Mutating a minibinder against the sulfur carrier protein ThiS

A phenylalanine in the C-terminal loop of ThiS, a bacterial sulfur carrier protein, gave this binding site its most distinctive feature. Beside its aromatic ring lay a nonpolar patch of valines and an isoleucine, bordered by glutamates and arginines. A 70-residue minibinder was mutated against this surface, each mutant being built on the running best and compared with it. All structures and binding outcomes described here were predicted by computation, and none was measured in an assay.

Target sequence: MTTSKAGKQAPATVSITLNGKARAVGTGLSVAGLLGELELEPGMVVVERNREILARDAIATTPVEDGDRIELVHFVGGG

Starting binder: GPLPGSPADGYTEADVRALLARYEPDLAGAPLEGLQAEFDRLPASPEERRINRIILRLARAVLERRRRAR

Computed backbone of the complex, before any changes:
Amino acid sequence: MTTSKAGKQAPATVSITLNGKARAVGTGLSVAGLLGELELEPGMVVVERNREILARDAIATTPVEDGDRIELVHFVGGG
Amino acid sequence: GPLPGSPADGYTEADVRALLARYEPDLAGAPLEGLQAEFDRLPASPEERRINRIILRLARAVLERRRRAR
Repeated sequence: MTTSKAGKQAPATVSITLNGKARAVGTGLSVAGLLGELELEPGMVVVERNREILARDAIATTPVEDGDRIELVHFVGGG
Repeated sequence: GPLPGSPADGYTEADVRALLARYEPDLAGAPLEGLQAEFDRLPASPEERRINRIILRLARAVLERRRRAR
């Protein structure tokens, strides 16, 4: 008889929309962390989150949350 | 009075002009106040409409900040 019961686990990822496309990203990620996974520096892009453009000093402190709509527009690179 | 909203701190007219030069170069020198009308005239893909919307929001934030600095 297998009686081991794991409690509910927190989701390992959240689901966002990034530039119009669905993407799963790790829980606890900041917007700066998301940019890092994309190999982007904050100065390379304008970030709009949920129809609000983030100030550049908010990028490191703003969490990515389930259901976020994030748009990135590149100043440089990425061509 | 000014409309509610958060201006995009740290962005300048030069940033808007750089985005225009990259994404809509024929408008790179257009007055910021007229960008909405110009974008409404242009045929645009869904991706182009997303980018133009963000450029417009930055331009509006620059104009609002300029207005307040007087």

In the starting model, the binder's loop residue Y11 and its helix 1 residues D15 and L19 gathered around that phenylalanine, target F75. Binder R22 and Y23 hydrogen-bonded to the backbone of target H74. From helix 3, I51, I54 and L58 covered the nonpolar patch, while R50, R53 and R57 formed salt bridges with the target's glutamates.

The first mutant, Y11L/Y23Q, came out far behind the starting design in the prediction. Binder Y11 had rested against target V46, I53, R56 and F75, and binder Y23 against target V73. With both rings gone, the binder could not be placed reliably, which suggested that at least one tyrosine was important for seating it.

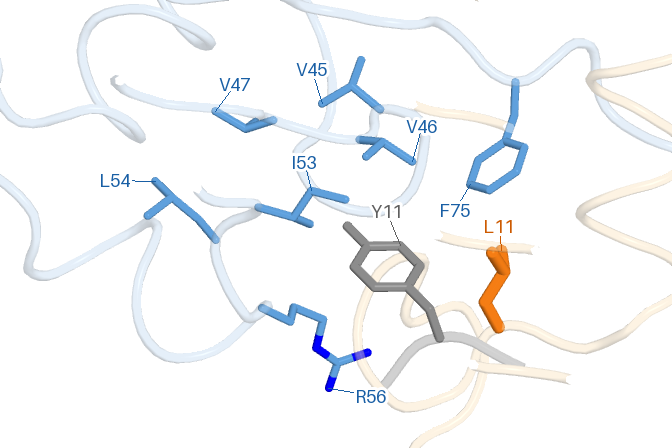
Y11L is shown near target V46, I53, R56 and F75, with the old side chain in gray, the new one in orange and target residues in blue. These views use one predicted model apiece and draw its polar contacts as dashes; the text follows the consensus of the predictions, so the two can differ.

D9Y/L58V finished about level with the starting design. In the binder's loop, D9 had only grazed the target, whereas Y9 lay against target I53 and A55 and made a backbone hydrogen bond with R56. In helix 3, the shorter V58 largely lost the leucine's contact with target I53. A gain may have offset a loss, and neither mutation was kept.

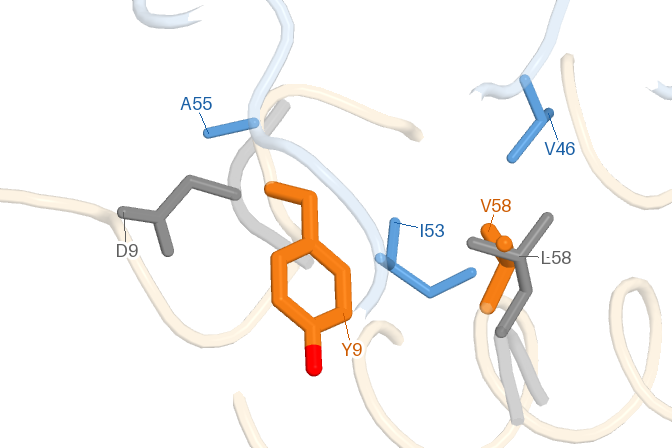
D9Y and L58V are shown with target V46, I53 and A55.

The prediction put Y11Q/L58E far behind. Binder Y11 and L58 had both touched target I53, and their replacement left no dependable model of the complex. Glutamine and glutamate are costly to remove from water, so they were probably poor partners for this nonpolar surface.

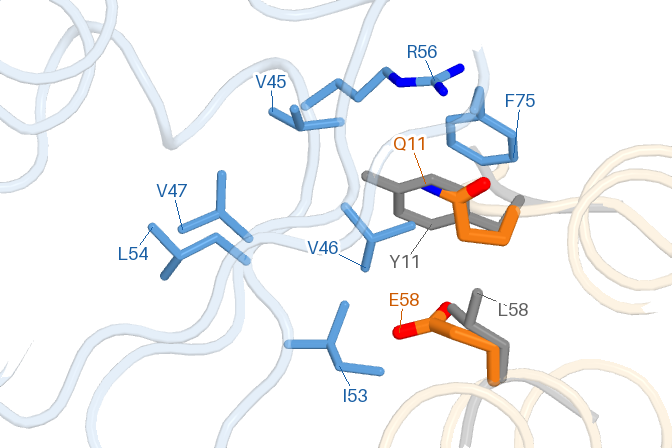
Y11Q/L58E is laid onto the earlier design's pose, beside target V46, I53, R56 and F75.

D15G/R53A also fell far behind, and its position on the target was uncertain. Binder D15 had contacted target F75, and binder R53 had paired with target E48. Alanine cannot form that salt bridge, and glycine tends to loosen a helix, so either mutation could have been responsible.

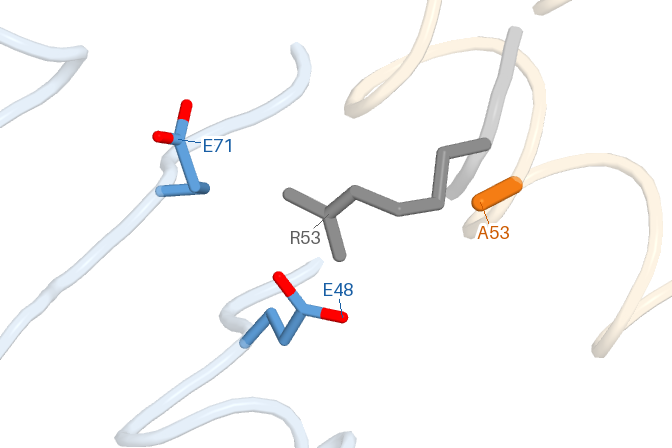
R53A is shown with target E48 and E71.

With L19R/Y23W, the binder trailed the starting design by a wide margin. These helix 1 positions had covered target F75 and V73, but the mutant found no well-defined binding arrangement. Plausibly, the charge of arginine or the bulk of tryptophan did not fit there.

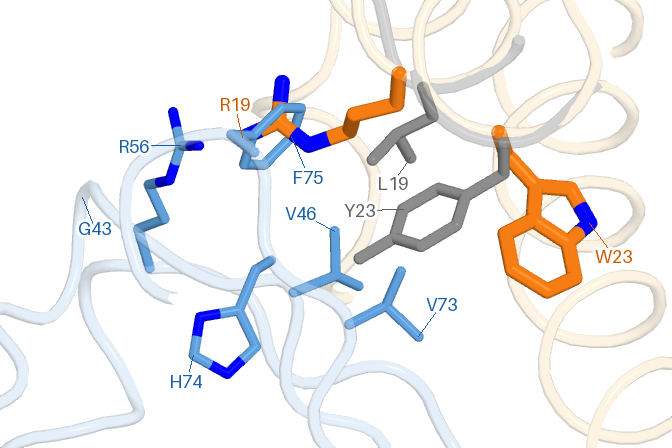
L19R/Y23W is overlaid on the earlier design's pose, near target V73, H74 and F75.

Y11E/R50L came out far behind as well. It placed a carboxylate where the binder's tyrosine had met nonpolar side chains, and it removed the arginine that had bridged to target E71. No trustworthy complex emerged, and the two effects could not be separated.

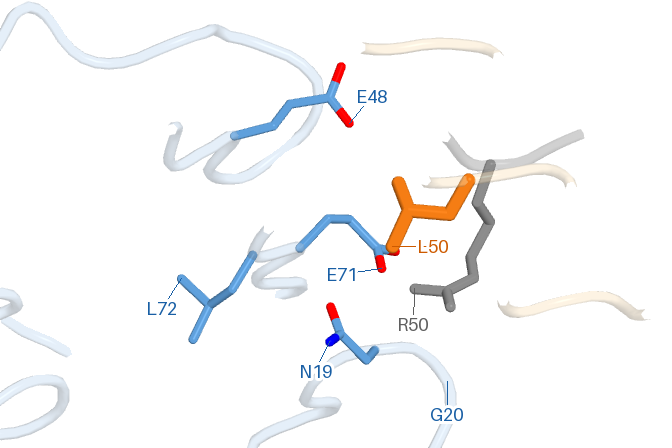
R50L is shown with target N19, E48 and E71.

L19H/R22T ended behind the starting design in the prediction. Binder H19 touched target V73, where the leucine had touched F75. Binder T22 gave up the arginine's hold on target H74 for contact with F75 and a hydrogen bond to the V76 backbone. Helix 1 thus stayed engaged, but its rearranged contacts were apparently a poorer match.

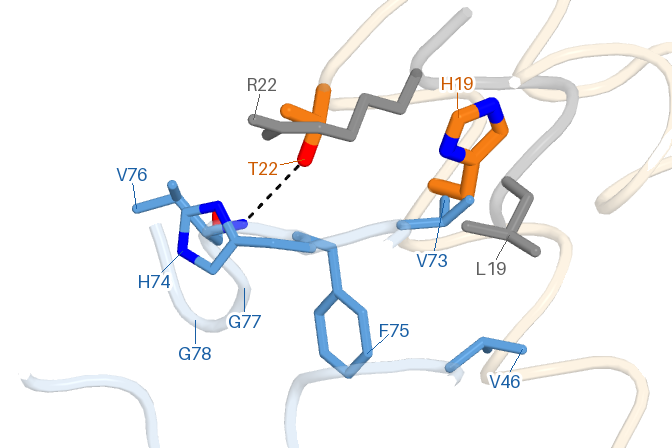
L19H and R22T are shown along target V73, H74, F75 and V76.

Y11E/L58D landed far behind, with no reliable placement on the target. Acidic side chains had replaced both the tyrosine and the leucine that lay against target I53. As with Y11Q/L58E, the likely difficulty was polar chemistry facing a hydrophobic patch.

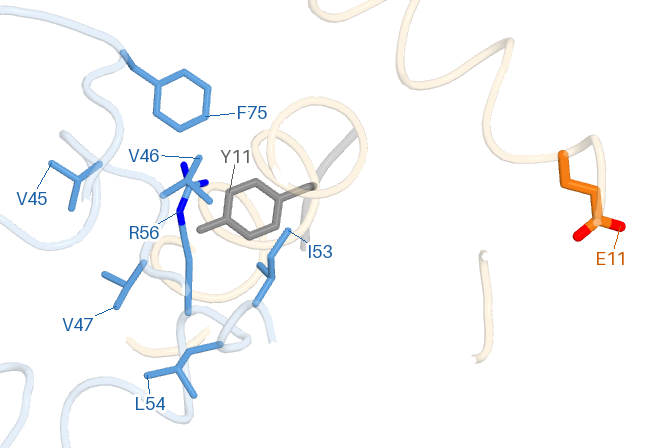
Y11E is laid onto the earlier design's pose, among target V46, I53, R56 and F75.

G10E/D15E came out far ahead in the prediction. Binder G10 had scarcely reached target R56, whereas E10 hydrogen-bonded to its backbone and lay against target A55, despite the like charge of target D57 nearby. Binder E15, one methylene longer than aspartate, kept the contact with target F75 and added a salt bridge to R56. Binder P7 also settled against target I53 and A55, although a few contacts elsewhere were lost. Engaging both the backbone and the side chain of target R56 probably explained the gain, but neither mutation was tested alone. Both were carried forward in the new running best.

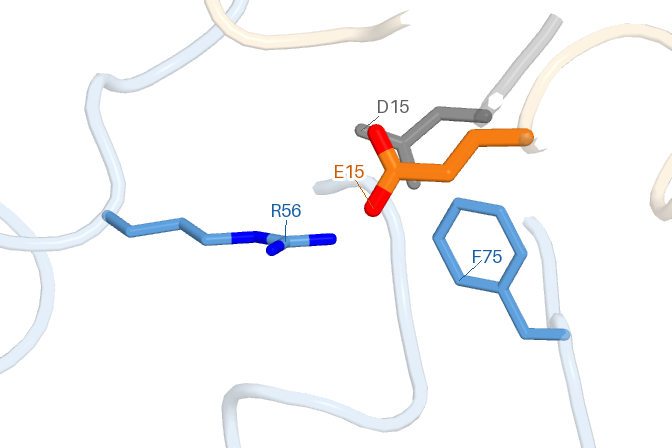
D15E is shown with target R56 and F75.

G29S/E47R moved ahead of that running best. Binder position 29, in a loop, made no lasting target contact before or after. In helix 3, E47 had made none either, but R47 formed a salt bridge with target E71 and hydrogen bonds to N19 and the L72 backbone. The contacts pointed to the long, positive arginine as the likelier cause, without excluding a role for the serine. Both mutations joined the running best.

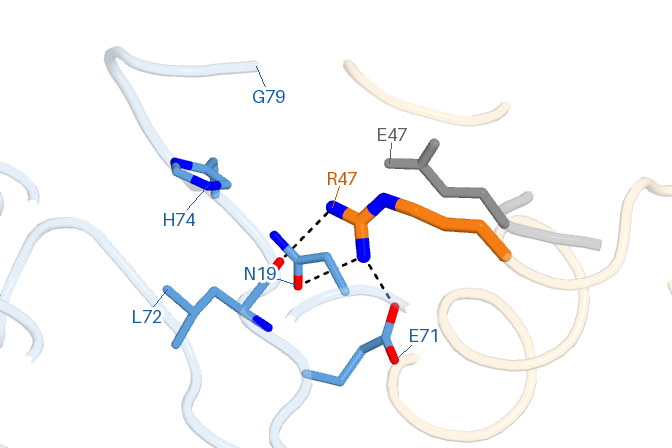
E47R is shown with target N19, E71 and L72.

P7N/Y11F slipped behind the running best. Binder N7 kept the proline's contacts with target I53, L54 and A55 and added a hydrogen bond to the I53 backbone, while binder F11 touched the same residues as the tyrosine. The contacts did not explain the setback.

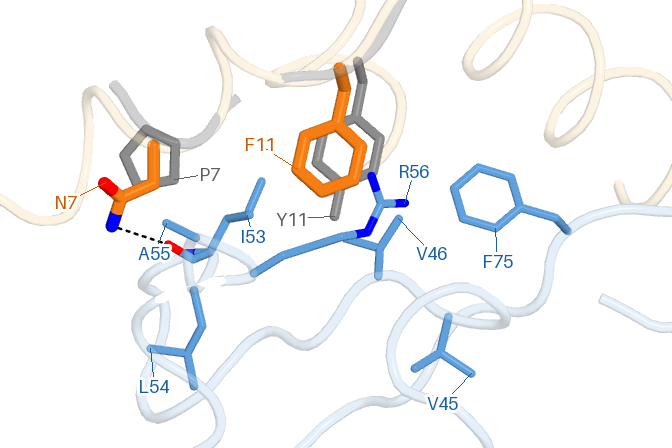
P7N and Y11F are shown with target V46, I53, A55, R56 and F75.

For R47K/R50N, the prediction was far behind the running best. Binder K47 retained a positive charge but only brushed target N19, losing the arginine's hydrogen bonds and salt bridge. Binder N50 made a neutral hydrogen bond to target E71 in place of a salt bridge. Leaving that glutamate without either ionic partner was a likely cost.

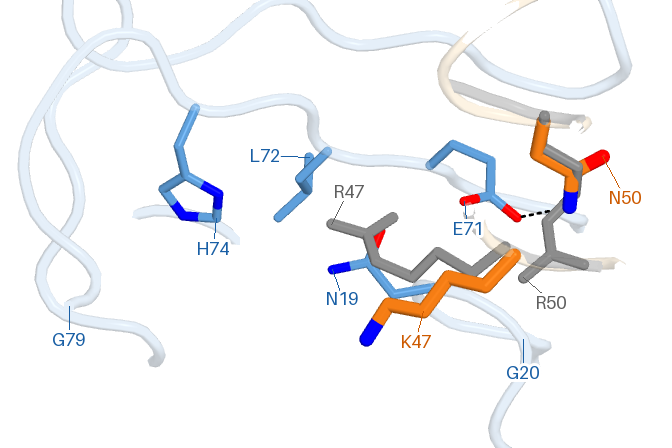
R47K and R50N are shown near target N19, E71 and L72.

L19T/L58Y dropped far behind and could not be positioned with confidence. Binder L19 had lain across target V73 and F75, and binder L58 against target I53. Threonine offers less nonpolar surface and suits a helix less well, while tyrosine may have been too large for its place.

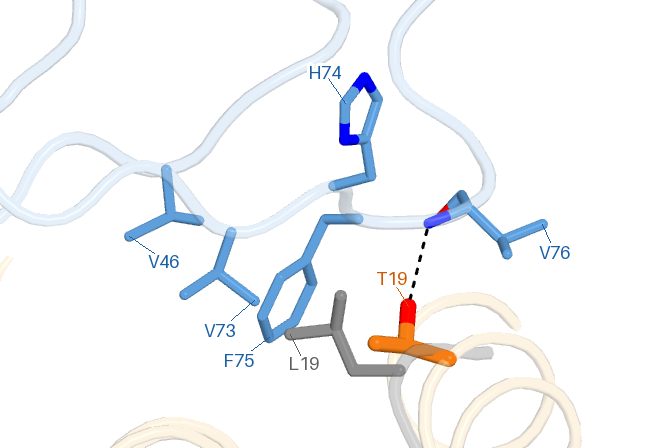
L19T is shown with target V73, H74 and F75.

The prediction placed P7L/A8Y behind. Binder L7 still touched target I53 and L54 but lost A55, and the ring of binder Y8 only skimmed target I53, as the alanine had. Since P7N/Y11F had also trailed, the rigidity of proline may have helped to shape this loop.

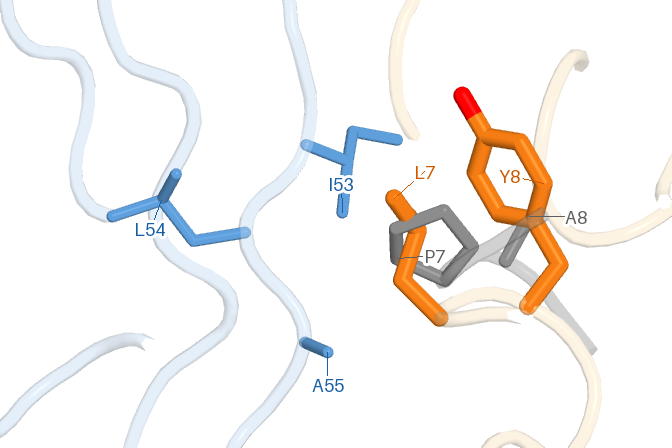
P7L and A8Y are shown beside target I53, L54 and A55.

P7D/R53W finished far behind the running best. Binder D7 lost the proline's contacts, and nearby E10 no longer lay against target A55. In helix 3, W53 still touched target R51 but could not reproduce the arginine's salt bridge to target E48. Binder R50 took up a bridge to that glutamate, evidently without making up for the combined losses.

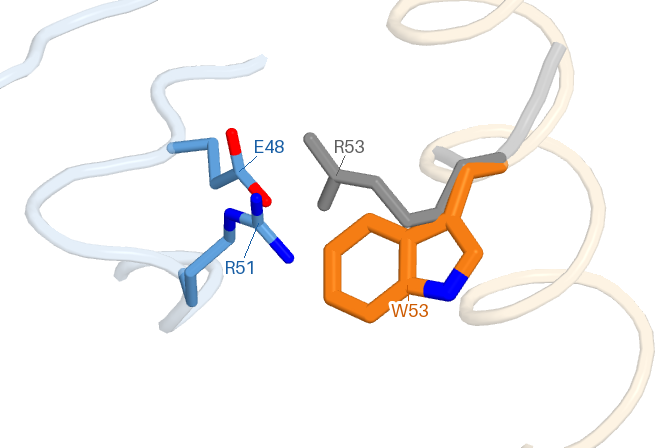
R53W is shown with target E48 and R51.

E10G/I54F, too, came out far behind, yielding no credible bound arrangement. Glycine removed the binder side chain that had reached target A55 and R56. Binder I54 had sat among target E48, E71 and V73, where a phenyl ring may have lacked room.

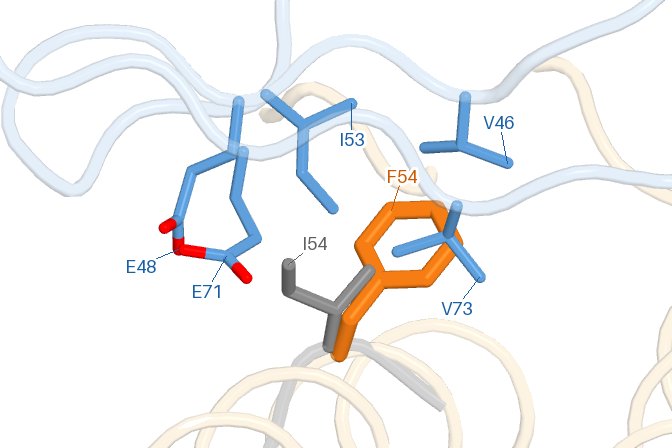
I54F is overlaid on the earlier design's pose, among target V46, E48, E71 and V73.

L19S/R47G fell behind in the prediction. Binder S19 exchanged the leucine's nonpolar contacts with target V73 and F75 for a hydrogen bond to the H74 backbone. Binder G47 retained none of the arginine's interactions around target E71, and the new hydrogen bond was apparently too little compensation.

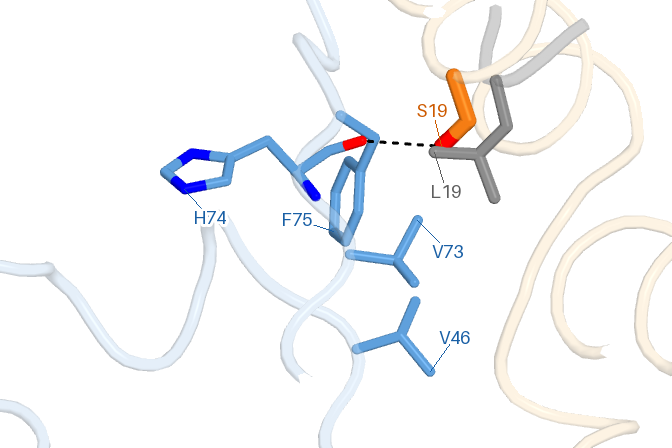
L19S is shown with target V73, H74 and F75.

Y11W/R47N trailed far behind the running best. Binder W11 preserved the tyrosine's contacts and also reached target V45, while binder N47 made no lasting contact. Losing the arginine probably hurt, but L19S/R47G had lost it at a smaller cost, so the bulky tryptophan or the asparagine itself may have added a penalty.

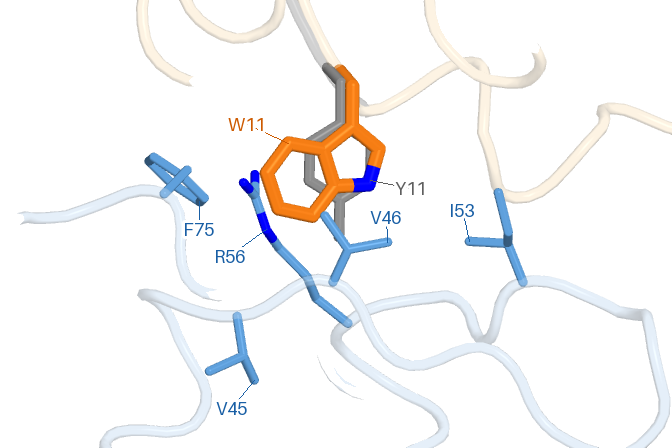
Y11W is shown with target V45, V46, R56 and F75.

The best design overall carried G10E/D15E/G29S/E47R. It came out far ahead of the starting design in the prediction, and its interface was modelled with confidence.

Final binder: GPLPGSPADEYTEAEVRALLARYEPDLASAPLEGLQAEFDRLPASPRERRINRIILRLARAVLERRRRAR

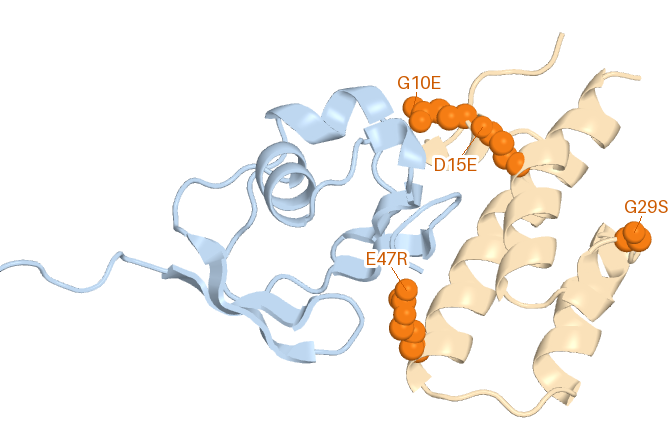
The whole final complex is shown with the target in pale blue, the binder in pale orange and the side chains that differ from the start as orange spheres.

The predictions favored a binder with a closely fitted nonpolar center. Binder Y11, L19, Y23, I51, I54 and L58 covered target V46, I53, V73 and F75, while binder P7 lay along the target loop from I53 to A55. Around that center, they favored long polar side chains: glutamates at binder positions 10 and 15 for target R56, arginines at 47 and 50 for target E71, and arginines at 53 and 22 for target E48 and the H74 backbone, respectively.

Because the mutations came in pairs, the preferences of single positions remained inferences. On that evidence, the predictions argued against nonaromatic residues at binder position 11, polar residues at 19, acidic residues at 58, replacing the proline at 7 and shortening the interface arginines. Extra bulk was no substitute for fit, since mutants with a larger aromatic side chain at binder position 11, 23, 53, 54 or 58 all came out far behind.